# Varying a nanobody against a Tyr recombinase domain-containing protein

The target was a Tyr recombinase domain-containing protein from Lactobacillales.

Target sequence: MQQVVLPIKDSNVLKEVQDTLLNNFKAGRRNYTIFQVGKATLLRVSDVMGLKLADIFNPDGSIKQNAFIHDRKTGKPNTLYLKPVQTELLLYRQWLLDHKLESAWLIQQNMNSEWLFPSTSRPDRPITEKQFYKIMARVGDLLGINYLGTHTMRKTGAYRVYTQSNYNIGLVMHLLNHSSEAMILTYLGLPGHDEMAGVLFI

Starting nanobody, numbered sequentially along the chain: EVQLVESGGGLVQPGRSLTLSCAASGFSFSLDLMGWYRQAPGKQRELVAAITATYIVYADSVKGRFTISRDNAKNSIYLQMNSLRPEDTALYYCLALVLGATITYYWGQGTQVTVSS

Here is the predicted structure of the unmutated complex.
Amino acid sequence: MQQVVLPIKDSNVLKEVQDTLLNNFKAGRRNYTIFQVGKATLLRVSDVMGLKLADIFNPDGSIKQNAFIHDRKTGKPNTLYLKPVQTELLLYRQWLLDHKLESAWLIQQNMNSEWLFPSTSRPDRPITEKQFYKIMARVGDLLGINYLGTHTMRKTGAYRVYTQSNYNIGLVMHLLNHSSEAMILTYLGLPGHDEMAGVLFI
Amino acid sequence: EVQLVESGGGLVQPGRSLTLSCAASGFSFSLDLMGWYRQAPGKQRELVAAITATYIVYADSVKGRFTISRDNAKNSIYLQMNSLRPEDTALYYCLALVLGATITYYWGQGTQVTVSS
């Protein structure tokens, strides 16, 4: 049976997943922040992994109100609205400073890092999609949840937009650049309109 | 260019105290972290203490004996070294770090601390 990655729809489950990301890993603050950024920005996992410090922070360490990046898949410009994750990013910035202190060999090597989400073993490189997949799989194992994957953060963010916009499917289609309502319903892990269509003719 | 100037090193007897100072200049923004590293002959550089706006860390070998402090008005940090031991003998470097668009490190030239009878 092929496993399907689904959004996290239940708020209590979402809290448990986020708490587990934060508390059950050596780099928990990084893992949690990846998830929060992906959920808030709706970026593909590859674009989240490719974020640089310069995309997010001004030289003085303050967070940019709007981050301008280029989509890795399409090359098109994309403007990220960072205010919904400002607190998480500031806490993460402090974690990066503390983590650098705890990793004395990085400071001894005078290694510069440009990545927002560095790999723990290779801090001169970003965390990979494979590494993040393993993190999400571990969270699933710990919680008994079988639908978590690298795309869970984006799907969960899209689901929250859908529900909080009073089920505005057109907004979700725009944000995800999809042209099919049926494809969006599948993406959000919702029953197809055929199941709901039985209700519509009542 | 950020420049760091250390001072206060010297020769002292075991059990005595020294205060190291590091003055920073040549910057137009806040330094996120300042701290002290040391290097003994034949050894790698190691963290001694570091300070941010909200956080202080010490190496285990100096906890309870050394105290780091920061005076933002003078753009300086200090290291109060009490109960000095021969193994504290090293060249002590000031470090400053900026976490902004990149992570950038600035090092001083070092000040020698020698603890011996």

All structures and binding outcomes here were computed rather than measured.

## Step 1: Gly100Thr

Gly100, in the binder's CDR3, grazed target Leu53, Phe57, Asn58 and Pro59. Basically, Gly100Thr pushed predicted binding downward, and it was dropped. No reliable pose emerged; perhaps this spot needed glycine's small size or backbone freedom.

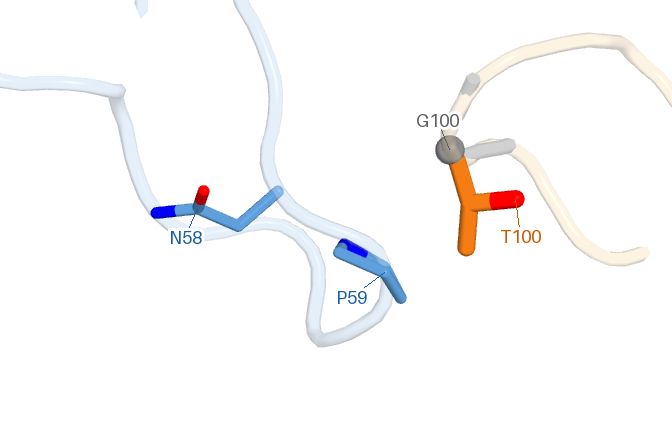
Gly100Thr, with the old residue gray, the new one orange, and target Asn58 and Pro59 blue. Only one of the repeated predictions is pictured each time, with dashes for its possible hydrogen bonds; a bond that most other predictions lack is treated as absent in the text.

## Step 2: Leu99Ala

CDR3's Leu99 lay against target Arg93, Leu96 and Leu97, its backbone hydrogen-bonded to Arg93. Judged against the parent sequence, the best design so far, Leu99Ala conferred diminished predicted binding. The discarded variant could not be placed confidently, possibly because alanine was too short to cover this helical patch.

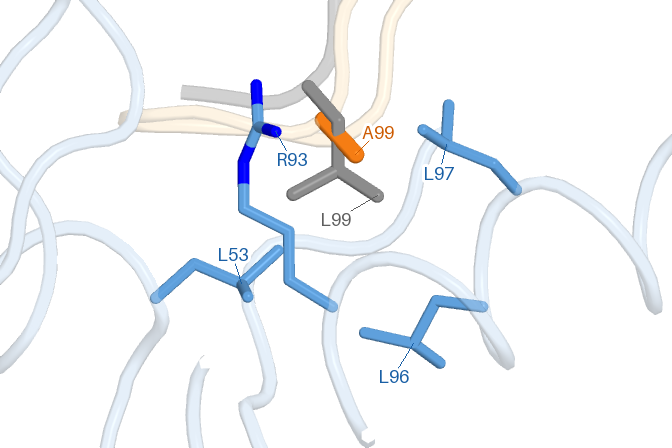
Leu99Ala beside target Leu53, Arg93, Leu96 and Leu97.

## Step 3: Leu99Asn

Asparagine next replaced the same helix-facing leucine. The Leu99Asn variant's predicted affinity sank below the parent's, so leucine stayed. The pose was again uncertain. Asparagine is near leucine in size, suggesting that nonpolar character mattered too.

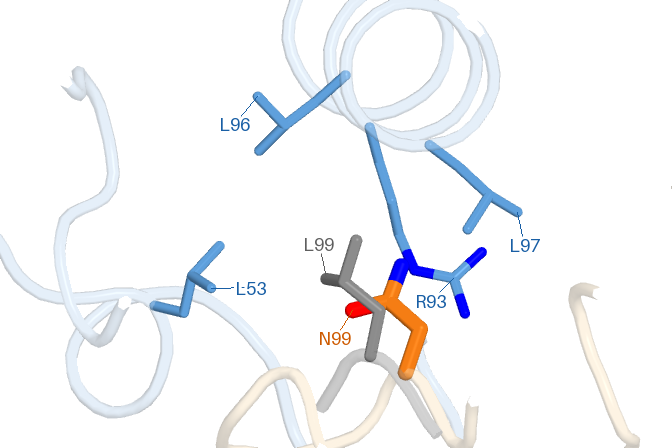
Leu99Asn beside target Leu53, Arg93, Leu96 and Leu97.

## Step 4: Val98Phe

CDR3's Val98 only brushed target Pro59. Val98Phe pushed predicted binding sharply upward and entered the parent sequence. The ring rested on target Asp60. Elsewhere, binder Thr52 gained a hydrogen bond to target Asp98, binder Ala101 a backbone bond to target Asn58, and binder Tyr105 contact with target Asn112. Reaching the target loop may have settled the whole interface.

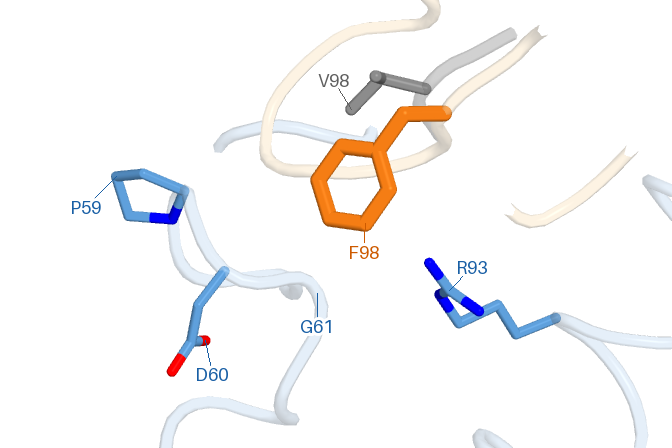
Val98Phe with target Pro59, Asp60, Gly61 and Arg93.

## Step 5: Phe98Leu and Tyr105Asn

Phe98 contacted target Asp60, while CDR3's Tyr105 touched target Lys100, Ile107 and Asn110 through Asn112, hydrogen-bonding to Lys100 and the Met111 backbone. Against the parent, Phe98Leu with Tyr105Asn conferred weaker modelled binding and was set aside. Leu98 had no lasting contact, Asn105 bonded only to target Asn110, and binder Thr54 lost its bond to target Gln94. Losing either ring could have been responsible.

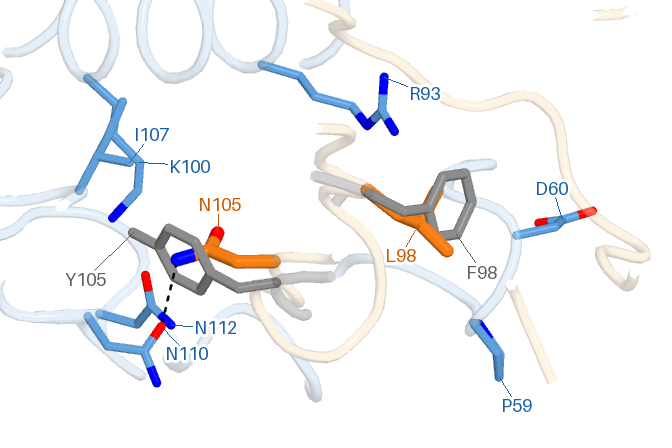
Phe98Leu and Tyr105Asn with target Asp60, Lys100, Ile107, Asn110 and Asn112.

## Step 6: Ala101His

CDR3's Ala101 touched target Ala54 and shared backbone hydrogen bonds with it and Asn58. The Ala101His variant's computed affinity stayed about level, and alanine remained. Histidine added contact with target Asn58 and Pro59 and bonded to the Phe57 backbone, but lost the Asn58 bond. Binder Tyr105 also lost contacts, so gains and losses may have cancelled.

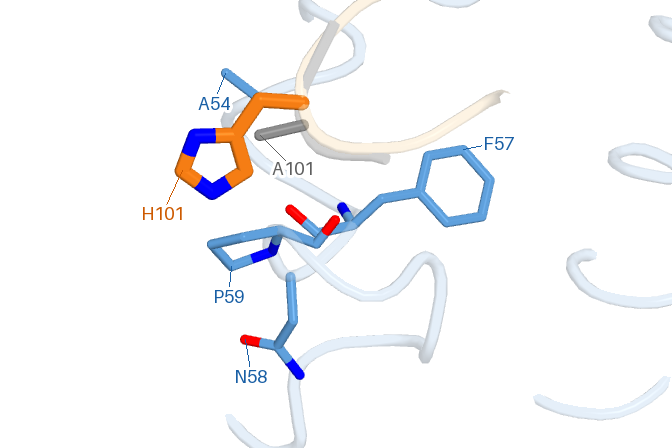
Ala101His with target Ala54, Phe57, Asn58 and Pro59.

## Step 7: Phe29Met

Phe29, in CDR1, had no persistent target contact. Basically, Phe29Met moved predicted binding nowhere and was not kept. Methionine made no stable contact either, which likely explained the indifference.

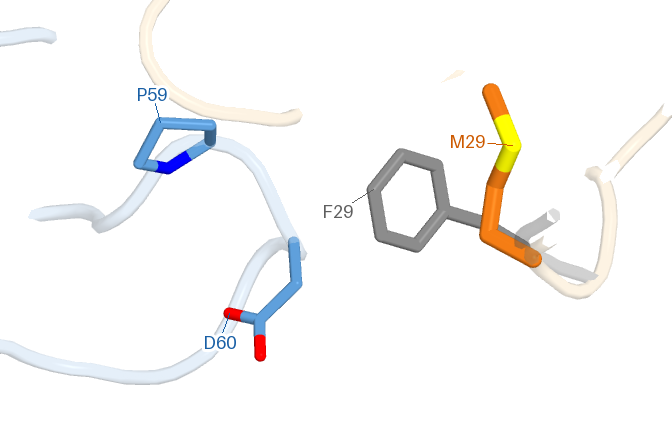
Phe29Met with target Pro59 and Asp60.

## Step 8: Asp32Pro and Leu99Ile

CDR1's Asp32 formed a salt bridge with target Arg93 and touched Leu97; binder Leu99 covered target Leu53, Arg93, Leu96 and Leu97. Judged against the parent, Asp32Pro with Leu99Ile reduced predicted binding and was dropped. Isoleucine preserved leucine's contacts, but proline lost the salt bridge, and binder Tyr105 lost its bond to target Met111. Neither mutation could be blamed alone.

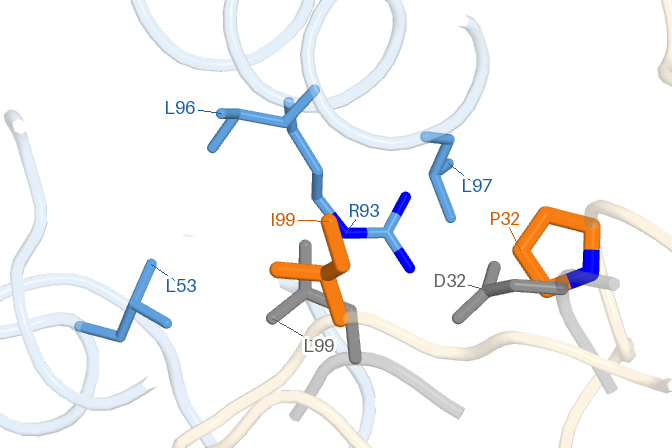
Asp32Pro and Leu99Ile with target Leu53, Arg93, Leu96 and Leu97.

## Step 9: Phe98Leu and Gly100Thr

Binder Phe98 leaned on target Asp60, and binder Gly100 skimmed the surrounding loop. With Phe98Leu and Gly100Thr, predicted affinity sank far below that of the parent, which was retained. No dependable pose resulted. Losing the ring may have compounded the cost threonine had shown alone.

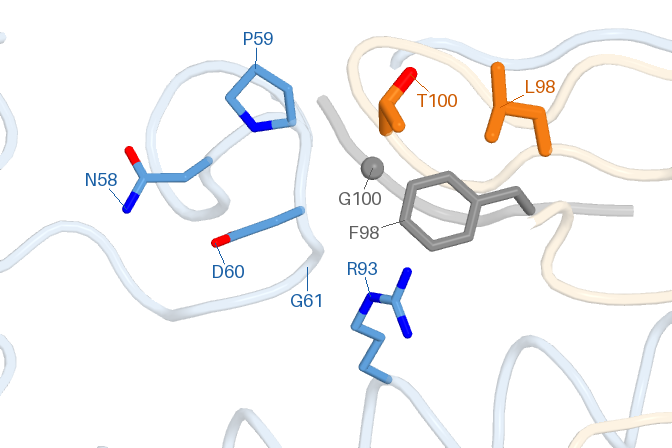
Phe98Leu and Gly100Thr with target Asn58 through Gly61 and Arg93.

## Step 10: Leu99Gln

Binder Leu99 sat among the target's leucines and Arg93. Leu99Gln pushed modelled binding downward and was rejected. Glutamine hydrogen-bonded to target Arg93 and Lys100 but gave up the packing, and binder Tyr105 lost its bond to target Met111. New polar bonds apparently could not replace buried nonpolar surface.

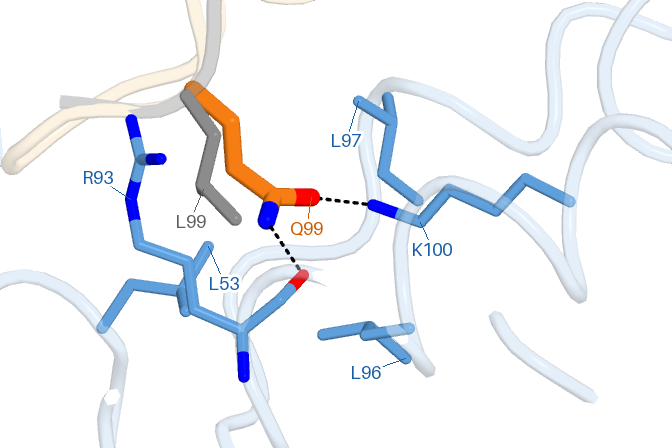
Leu99Gln with target Leu53, Arg93, Leu96, Leu97 and Lys100.

## Step 11: Phe98Tyr

Phe98Tyr added a hydroxyl to the ring lying on target Asp60. Relative to the parent, it conferred poorer predicted binding, so phenylalanine stayed. Tyrosine traded that packing for hydrogen bonds to the backbone of target Pro59 and Asp60. These may not have repaid the cost of stripping water from the hydroxyl.

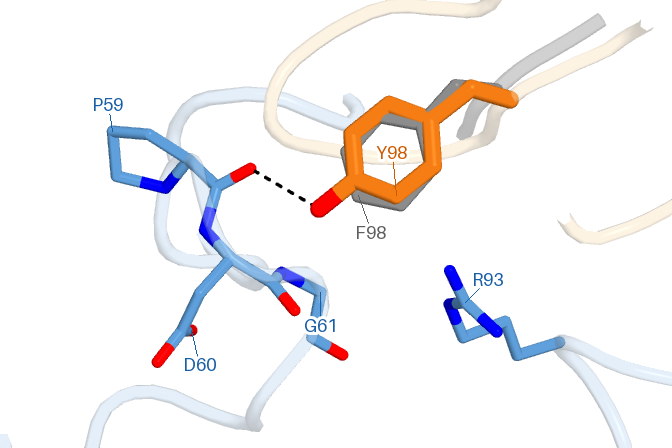
Phe98Tyr with target Pro59, Asp60, Gly61 and Arg93.

## Step 12: Phe29Ala and Ile103Asn

Binder Phe29 lacked a regular partner, while CDR3's Ile103 pressed against target Leu53. With Phe29Ala and Ile103Asn, computed affinity fell far below the parent's, and both were discarded. There was no trustworthy pose to interpret. Alanine may have unsettled CDR1, or asparagine may have suited the target leucine poorly.

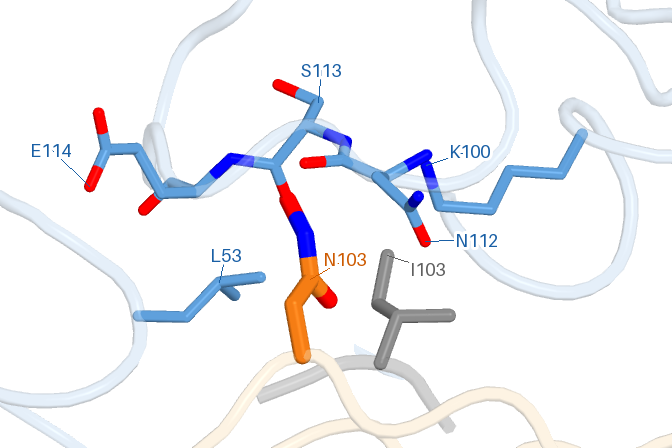
Ile103Asn with target Leu53, Lys100 and Asn112 through Glu114.

## Step 13: Phe29Val and Gly100Gln

Binder Phe29 had no firm contact, and Gly100 lightly met target Phe57, Asn58, Pro59 and Gly61. Together, Phe29Val and Gly100Gln pushed predicted binding steeply downward; neither was kept. The complex could not be modelled reliably. Crowding at binder position 100 would fit the threonine result, though valine may have contributed.

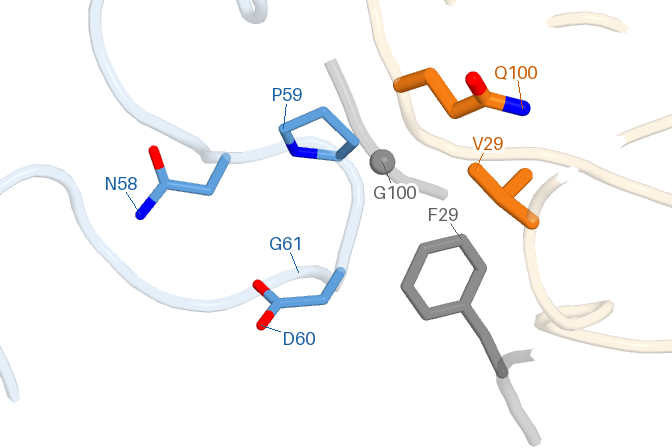
Phe29Val and Gly100Gln with target Asn58 through Gly61.

## Step 14: Asp32Gly and Ile103Gln

Binder Asp32 paired with target Arg93, and binder Ile103 touched target Leu53. Judged against the parent, Asp32Gly with Ile103Gln conferred essentially no change in predicted binding and was not adopted. The salt bridge vanished, while glutamine kept target Leu53, reached Asn112, and hydrogen-bonded to Lys100 and the Ser113 backbone. Either these gains offset the loss, or the bridge mattered little.

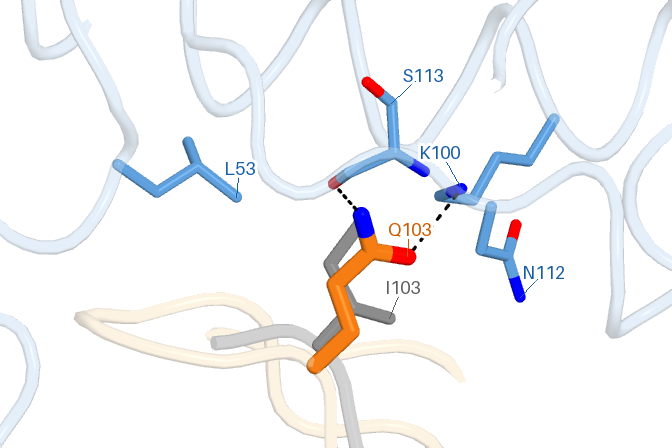
Ile103Gln with target Leu53, Lys100, Asn112 and Ser113.

## Step 15: Leu99Glu

Leu99Glu put a negative charge where leucine met target Leu53, Arg93, Leu96 and Leu97. The variant's predicted affinity dropped far below the parent's, and leucine stayed. No convincing pose was found. Even with arginine nearby, burying a carboxylate among leucines was probably too costly.

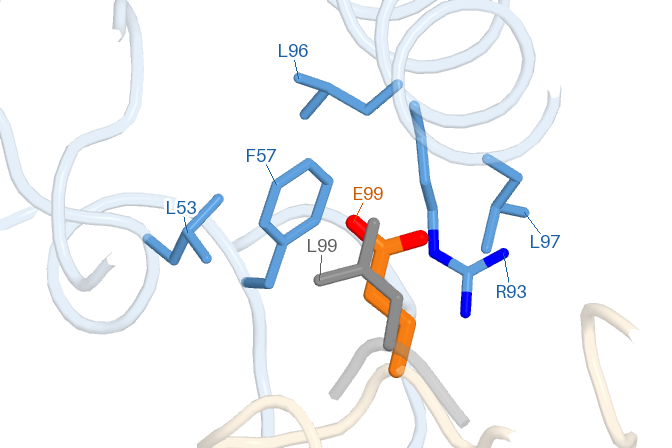
Leu99Glu laid onto the parent's pose, with target Leu53, Phe57, Arg93, Leu96 and Leu97.

## Step 16: Val57Lys

Val57, in CDR2, rested against target Leu101. Basically, Val57Lys pushed predicted binding upward, and it joined the parent sequence. Lysine kept that contact and hydrogen-bonded to the backbone of target Glu102. Binder Thr52 gained contact with target Leu97, although binder Tyr105 lost its bond to target Met111. Lysine's hydrocarbon stem likely stood in for valine while its amine reached a polar partner.

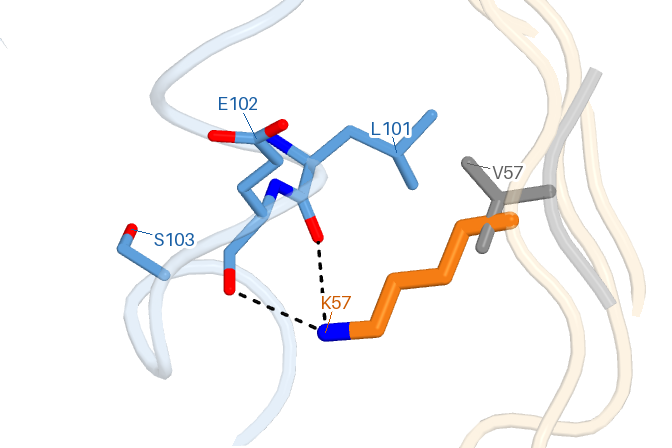
Val57Lys with target Leu101, Glu102 and Ser103.

## Step 17: Phe29Leu and Ala101Pro

Binder Phe29 still lacked a partner, while Ala101 made backbone bonds to target Ala54 and Asn58. Against the new parent, Phe29Leu with Ala101Pro conferred improved predicted binding, and both were carried forward. Leu29 reached target Asp60. Proline, having no amide hydrogen, lost the Asn58 bond but kept the Ala54 bond and nestled against target Ala54, Asn58 and Pro59. Binder Leu99 exchanged target Leu53 for Phe57. Added packing or a stiffer CDR3 may have helped, but neither mutation was tested alone.

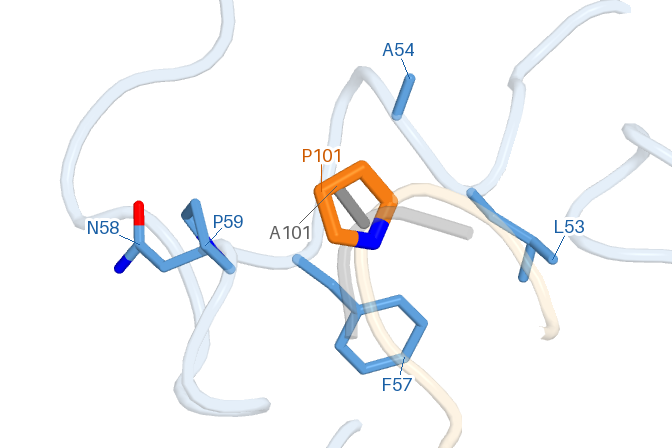
Ala101Pro with target Leu53, Ala54 and Phe57 through Pro59.

## Step 18: Asp32Met and Leu99Gln

Binder Asp32 held its salt bridge to target Arg93, and binder Leu99 contacted target Phe57, Arg93, Leu96 and Leu97. With Asp32Met and Leu99Gln, modelled affinity sank far below the parent's, and the pair was dropped. No credible pose remained. Removing the bridge may have deepened the penalty glutamine had shown alone.

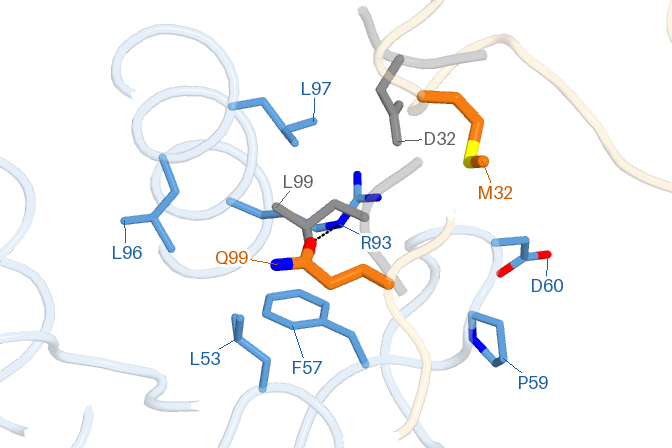
Asp32Met and Leu99Gln with target Phe57, Asp60, Arg93, Leu96 and Leu97.

## What the predictions favored

The best design carried Phe29Leu, Val57Lys, Val98Phe and Ala101Pro. Its interface was modelled confidently, and its predicted binding was far better than the starting nanobody's.

Final sequence: EVQLVESGGGLVQPGRSLTLSCAASGFSLSLDLMGWYRQAPGKQRELVAAITATYIKYADSVKGRFTISRDNAKNSIYLQMNSLRPEDTALYYCLALFLGPTITYYWGQGTQVTVSS

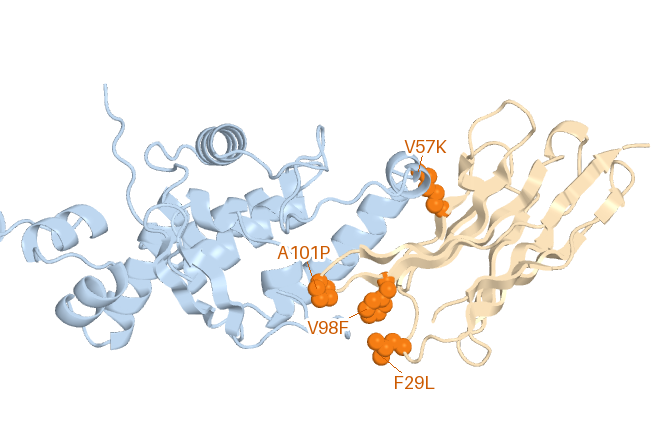
The final complex, target pale blue and binder pale orange, with side chains changed from the start as orange spheres.

The predictions favored a largely nonpolar CDR3: Phe98 on target Asp60 and Gly61, binder Leu99 on the patch around target Leu96 and Leu97, and glycine at binder position 100. Binder Pro101 and Leu29 were favored as a pair. Binder Ile103 covered target Leu53 and Lys100, and the aromatic Tyr105 covered target Ile107, Asn110 and Asn112.

Outside CDR3, binder Leu33, Ala50, Tyr55 and Lys57 surrounded target Leu101. Lysine was preferred to valine, although its hydrogen bond was absent from the final model. Binder Thr52 and Thr54 hydrogen-bonded to target Asp98, and binder Asp32 paired with target Arg93, a bridge that was dispensable in one double mutant.

The predictions argued against small, polar or charged residues at binder position 99, added bulk at 100, and a hydroxyl on the ring at 98. At 98 and 99, they preferred close packing to hydrogen bonds gained at its expense.